The starting design was a 120-residue nanobody that sat against a largely helical face of an RNA-binding protein from Candidatus Moranbacteria.

Target sequence: MRTLKELLPKKNHPRAEALDEKTVFHIAKRIIVEEYGVRGGENIIPVLYRDKKLFLSPRSSLWASEILLQRESLCKRINGTLGTEAVQEIKMSRQ

Starting nanobody: DVQLVESGGGLVQAGGSLRLSCAASGFIFGVLWPYWGRQAPGKGREWVSDITGDGGSTYYASSVKGRFTISRDNAKNTLYLQMNNLKPEDTALYYCVKVEDRGRGAATVWGQGTQVTVSS

Here is the predicted structure of the unmutated complex.
């Protein structure tokens, strides 16, 4: 007698479990504060985490330029802190 | 002029509990606050848990969520980590990390740590 699982088509790609958005935002903010100080944390706001993409909202074009310059470093530090490849891309969100 | 002193480590059997303390001197916990990290033998440093300055939100690494509880006592200027249901993989040097605002960025300062050893 077959189980229900054996009767269903196999899925060919395992899905990675999504990390808690609350935790990703908190660690991202901590890393931003470590890089830019309290002022950075007030001017670069995490706003969405979806599909391993972290969206940041800068308060000015100056802060947007800092994010563009440091995106790769920020990803590495956030992932290093979380212990996993939680963030594969940092994108900027329109305000 | 800021010092962080960790305590409460020791040897415990798997399934046991320990409570770590991090006493801070020379500053008041605030917006940039200490957090718990650990380093297992032969491995890199790992973030464990944070709490916000007002105590309103807590955050945990996935490996410890549900087993560890971070808290703070502002009157004693002390950060705590209650560790329950300890496992051999929790064996590490546990330290608190302070983040100091430098105006244009921040510096991290680590305590010397307290050893936790979990035997099977």
């Amino acid at each position: 007698m077959r189980t229900l699982k054996e009767l269903l088509p196999k899925k060919n790609h395992p899905r990675a479990e999504a990390l808690d958005e609350k935790t990703v935002f908190h660690i991202a903010k901590r890393i931003i504060v470590e890089e830019y100080g309290v002022r950075g944390g007030e001017n670069i706001i995490p706003v969405l985490y979806r599909d391993k993409k972290l969206f940041l909202s800068p308060r000015s074009s100056l802060w947007a330029s800092e994010i563009l310059l440091q995106r790769e470093s920020l990803c590495k530090r956030i992932n290093g802190t979380l212990g996993t490849e939680a963030v594969q891309e940092i994108k900027m969100s329109r305000q | 002029d800021v010092q962080l002193v960790e305590s409460g480590g020791g040897l415990v059997q798997a399934g046991g509990s320990l409570r770590l303390s991090c006493a801070a001197s020379g500053f008041i916990f605030g917006v940039l606050w200490p957090y718990w990290g650990r380093q297992a033998p032969g491995k890199g440093r790992e973030w464990v848990s944070d709490i916000t300055g007002d105590g309103g939100s807590t955050y945990y690494a996935s490996s410890v969520k549900g087993r560890f509880t971070i808290s703070r006592d502002n009157a004693k200027n002390t950060l705590y980590l209650q560790m329950n249901n300890l496992k051999p993989e929790d064996t590490a040097l546990y330290y608190c990390v302070k983040v100091e605002d430098r105006g244009r960025g921040a510096a991290t300062v680590w305590g010397q740590g307290t050893q936790v050893t979990v035997s099977s």

All structures and binding effects were computed, and none was tested by experiment. Numbering is sequential along each chain, without an antibody scheme.

The binder's D50 formed a hydrogen bond with target H26 and a salt bridge with target R30, against which the binder's Y35 also rested. On one side, binder W47 covered target I27 and T81, and binder Y59 lay along target K22, T23 and H26. On the other, binder L32, V99, D101 and A106 met a patch formed by target V33, E34 and V38. Every mutation was made in the binder, starting from the running best.

## Step 1: G105D

G105D was predicted to be damaging. This CDR3 glycine had grazed the target from V33 to G37, and with aspartate the binder could not be placed reliably. A carboxylate near target E34 and E35 may have been repelled, or the loop may have needed glycine's flexibility.

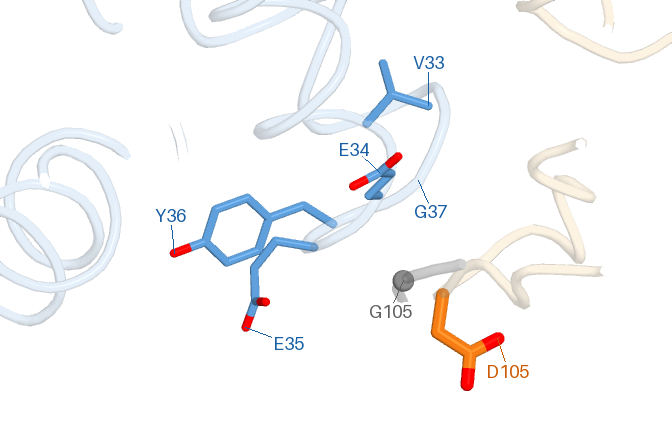
G105D beside target V33 to G37, with the old side chain in gray, the new in orange and target residues in blue. The close-ups each come from a single predicted structure, whose polar contacts are dashed; the description keeps to bonds found in a majority of the models.

## Step 2: S57G and A106L

Together, S57G and A106L gave a predicted loss. S57 in CDR2 had no stable target contact, whereas A106 in CDR3 touched target E34 and shared a backbone hydrogen bond with it. The variant's pose was too uncertain to show what became of that bond.

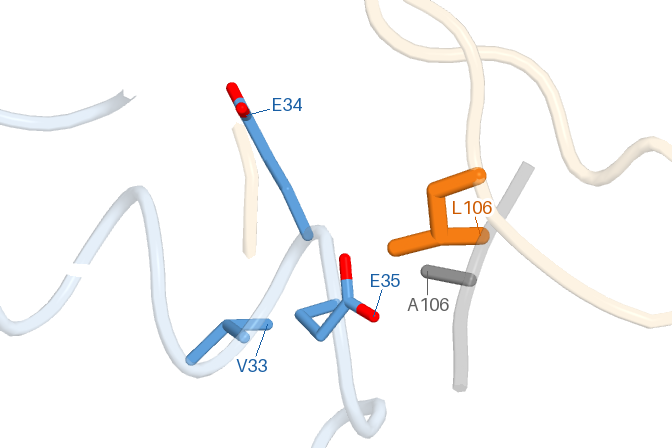
A106L near target V33, E34 and E35.

## Step 3: P34E, A106L and A107G

The combination of P34E, A106L and A107G was predicted to be advantageous and became the running best. The pose shifted: position 106 gave up its backbone bond to target E34 and leaned on target V33, while the binder's W33 gained contacts with target R30 and V33. Binder positions 34 and 107 made no steady contact before or after. Removing a proline and adding a glycine may have let the loops resettle, but no single mutation could be credited.

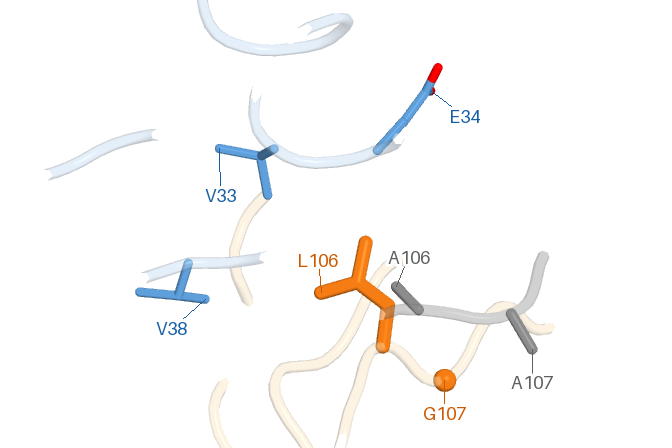
A106L and A107G near target V33, E34 and V38, with the old binder laid onto the new pose.

## Step 4: L32W and Y35W

Introducing L32W and Y35W in CDR1 produced a large predicted loss. L32 had rested on target V38 and Y35 on target R30, and no convincing pose remained. One or both indoles may have been too bulky.

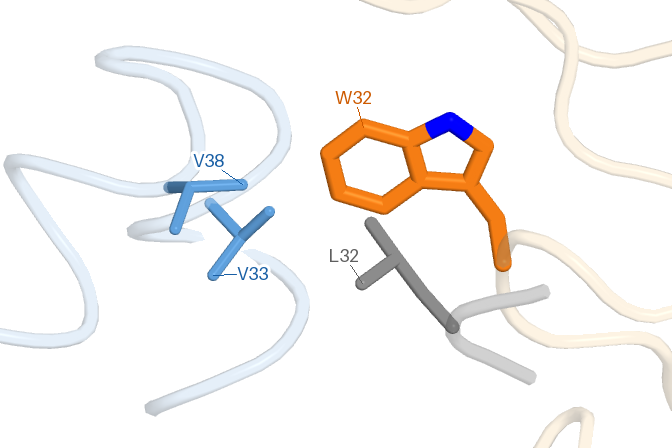
L32W beside target V33 and V38.

## Step 5: L32K, T58N and D101L

With L32K, T58N and D101L, the nanobody was predicted to bind much more weakly. L32 and D101 had both touched target V38, while T58 only brushed target K22. Placing a charged lysine against valine was one plausible cost, though the variant's placement was unresolved.

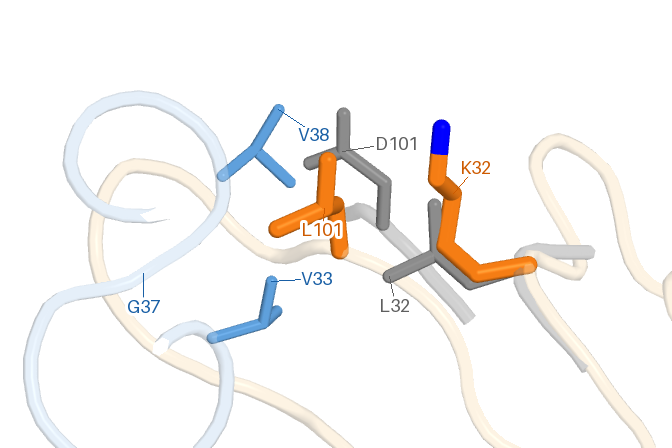
L32K and D101L near target V33, G37 and V38, overlaid on the earlier pose.

## Step 6: L106Y

L106Y brought a predicted loss. The tyrosine kept leucine's contact with target V33 and also reached target E34, so the contacts alone did not explain the result. A larger, more polar ring may have fitted this spot less well.

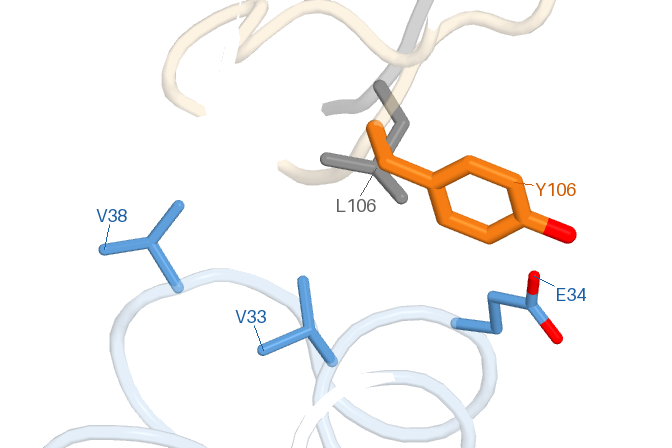
L106Y against target V33, E34 and V38.

## Step 7: W33S, R102S and L106I

W33S, R102S and L106I were predicted to be severely damaging together, leaving no dependable pose. Serine removed the indole that had covered target R30 and V33, a likely cost. However, isoleucine also reshaped the side chain facing V33, and R102, although without a steady contact, could have mattered indirectly.

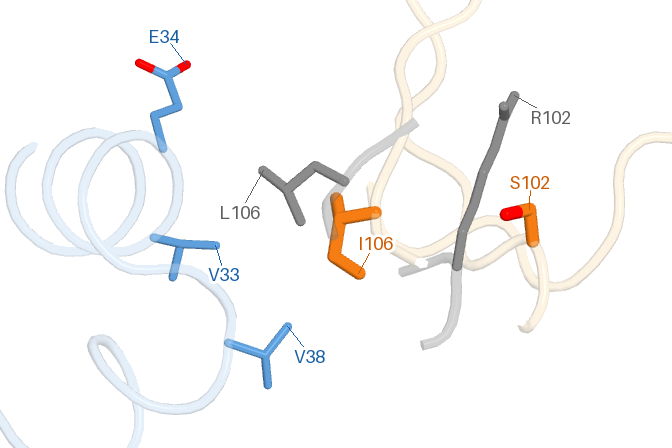
L106I and R102S with target V33, E34 and V38, overlaid on the earlier pose.

## Step 8: T52N, Y59E and L106W

The variant carrying T52N, Y59E and L106W was predicted to bind more weakly. T52 had only skimmed target H26, but Y59 had spanned target K22, T23 and H26. The new pose was uncertain; losing that ring or crowding target V33 with tryptophan could each have contributed.

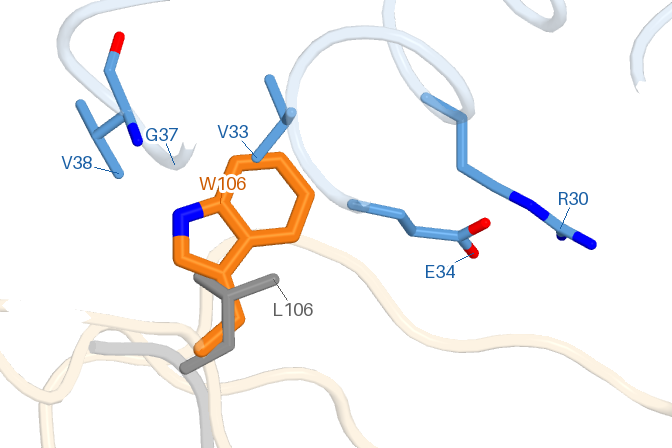
L106W near target R30, V33, E34 and V38, overlaid on the earlier pose.

## Step 9: G53S

G53S in CDR2 was predicted to be damaging. Neither residue held a contact with the target, so the cause may have lain in the loop, where glycine permits backbone angles that serine disfavors.

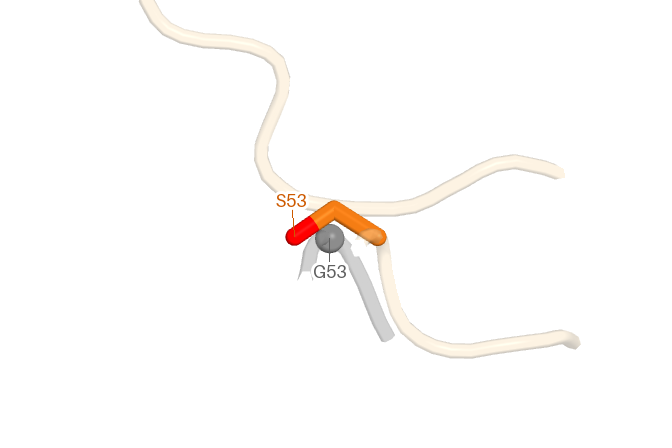
G53S, with no target residue close enough to draw.

## Step 10: L32I, E100F and L106I

A large predicted loss followed L32I, E100F and L106I, and the binder had no well-defined placement. E100 had not engaged the target, while L32 and L106 had met target V38 and V33, respectively. Isoleucine is similarly hydrophobic but branches nearer the backbone, so shape may have mattered against these valines.

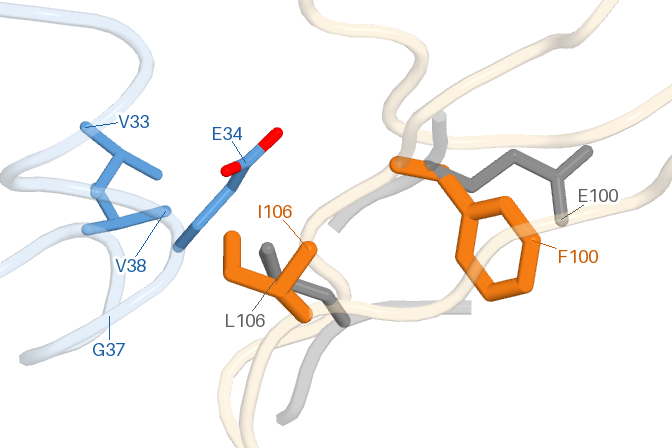
L106I and E100F with target V33, E34 and V38, overlaid on the earlier pose.

## Step 11: D101V and L106W

Pairing D101V with L106W was predicted to be strongly damaging. The original residues had touched target V38 and V33, and their replacements yielded no trustworthy pose. Offering more nonpolar surface to this patch was apparently not enough.

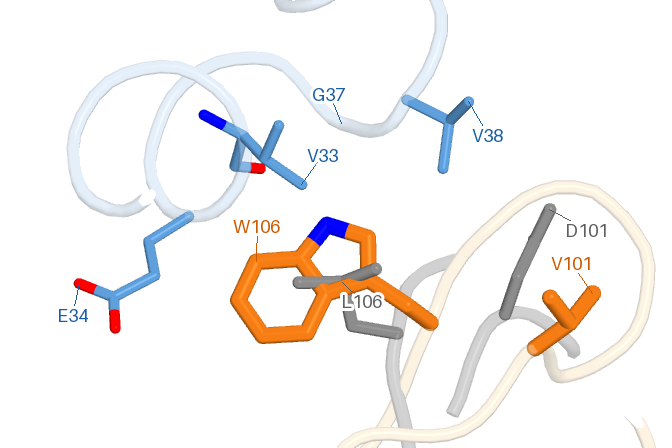
L106W and D101V near target V33, E34 and V38, overlaid on the earlier pose.

## Step 12: F29D and E100F

F29D with E100F gave a predicted gain, and both were carried into the running best. Neither position had a persistent target contact before or after, so the interface offered no direct explanation. E100F's presence here suggested that the isoleucines had been the problem in step 10, although F29D complicated that comparison.

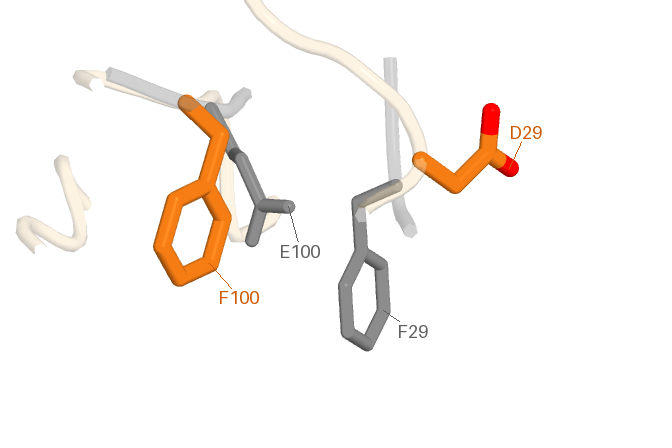
F29D and E100F, with no target residue near enough to show.

## Step 13: Y35F

Y35F alone caused a large predicted loss. The tyrosine had lain against target R30, and removing just its hydroxyl left the binder without a reliable pose. The hydroxyl may have suited the polar surroundings of that arginine or supported the binder's own structure, though no hydrogen bond from it to the target was evident.

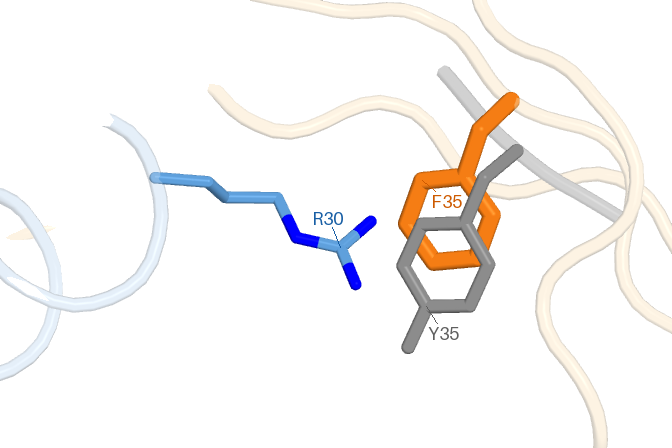
Y35F beside target R30.

## Step 14: D101G and T108Y

After D101G and T108Y, the nanobody was predicted to bind far more weakly, and its position was uncertain. Glycine removed a side chain that had met target V38 and may have loosened CDR3. T108 had made no lasting contact, but its replacement could also have contributed.

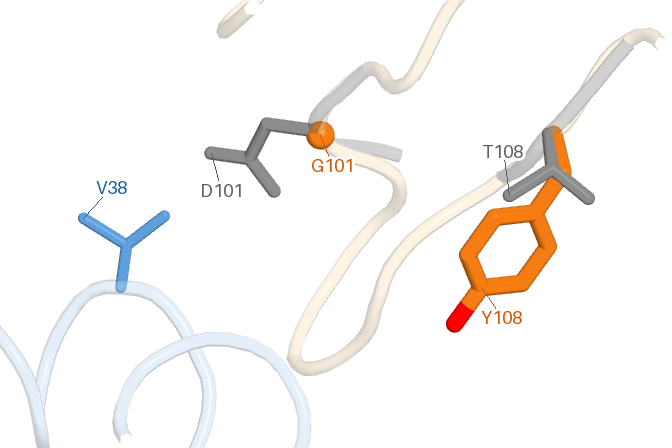
T108Y and D101G with target V38, overlaid on the earlier pose.

## Step 15: Y35M, D101M and L106F

Y35M, D101M and L106F together were predicted to be highly damaging. Y35 had contacted target R30, D101 target V38, and L106 by now both target V33 and E34. No credible pose emerged. Given step 13, losing the tyrosine might have been sufficient.

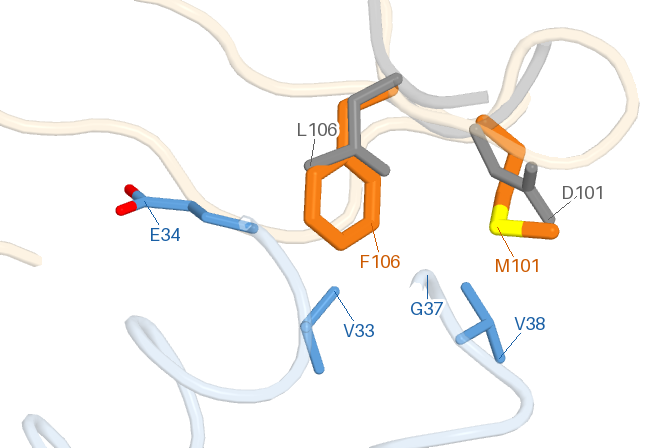
L106F and D101M near target V33, E34 and V38, overlaid on the earlier pose.

## Step 16: G30N and T108Y

Combining G30N and T108Y led to a large predicted loss. Binder position 30 still made no steady contact, and Y108 merely grazed target E34, which hardly explained so large an effect. T108Y had now appeared in two heavy predicted losses, but never alone.

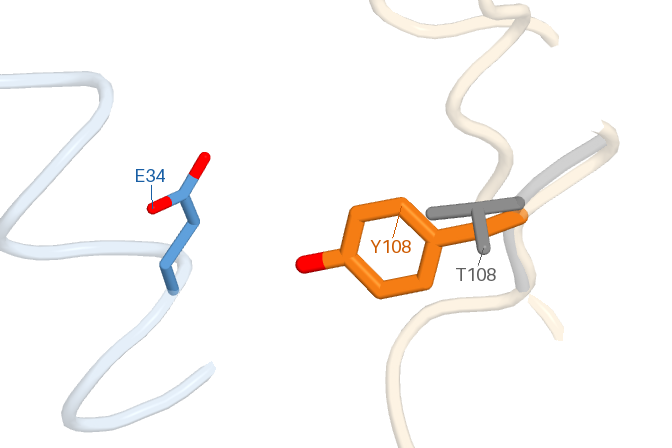
T108Y near target E34.

## Step 17: S57G

With S57G alone, the nanobody was predicted to bind more tightly, and the mutation was kept. Neither serine nor glycine engaged the target, so any benefit was presumably indirect, perhaps through the CDR2 turn. The same mutation had been part of a predicted loss in step 2, in a different sequence background.

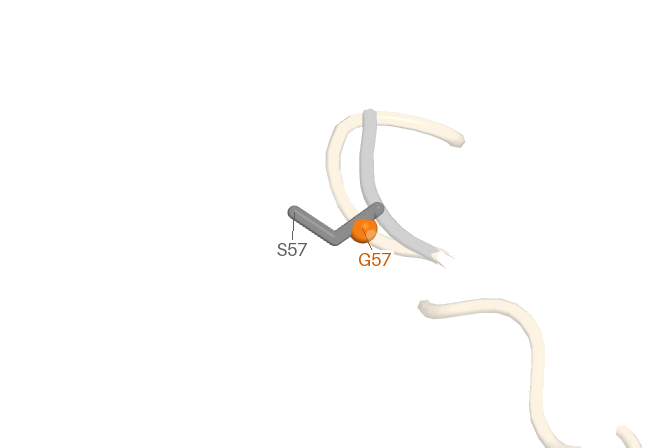
S57G, with no target residue within drawing distance.

## The resulting design

Step 17 gave the overall best design, carrying F29D, P34E, S57G, E100F, A106L and A107G. It was predicted to bind much more tightly than the start, with moderate confidence in the modeled interface.

Final nanobody: DVQLVESGGGLVQAGGSLRLSCAASGFIDGVLWEYWGRQAPGKGREWVSDITGDGGGTYYASSVKGRFTISRDNAKNTLYLQMNNLKPEDTALYYCVKVFDRGRGLGTVWGQGTQVTVSS

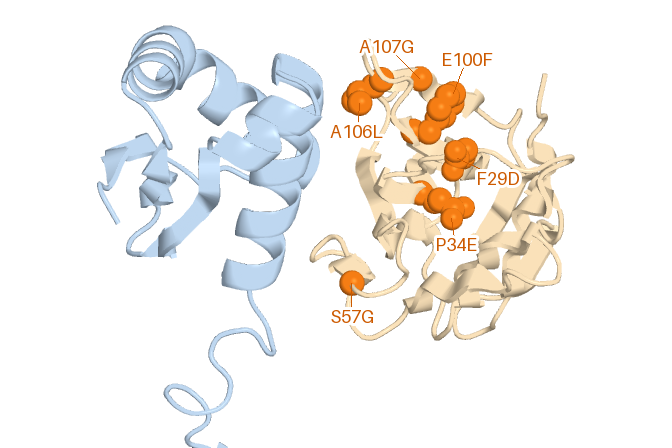
The whole final complex, with the target pale blue, the binder pale orange and side chains that differ from the start as orange spheres.

The predictions favored a binder that surrounded target H26 and R30 with a carboxylate and aromatic rings. Binder D50 bonded to both, Y35 lay against R30, and W33 spanned target R30, V33 and E34. Alongside, binder Y59 covered target K22 and H26, W47 covered target T23, I27 and T81, and K65 formed a salt bridge with target D20. The case for tyrosine at 35 was the most direct, since even phenylalanine was strongly disfavored; W47, D50 and K65 were never varied.

At target V33, E34 and V38, the favored arrangement was leucine at binder positions 32 and 106 with aspartate at 101, although most alternatives were tried only in combinations. Nearby, the predictions preferred glycine at binder positions 53, 57 and 105. They argued against an acid at 105, aromatic bulk at 106, isoleucine in place of the contacting leucines, and stripping away the rings at 33, 35 and 59.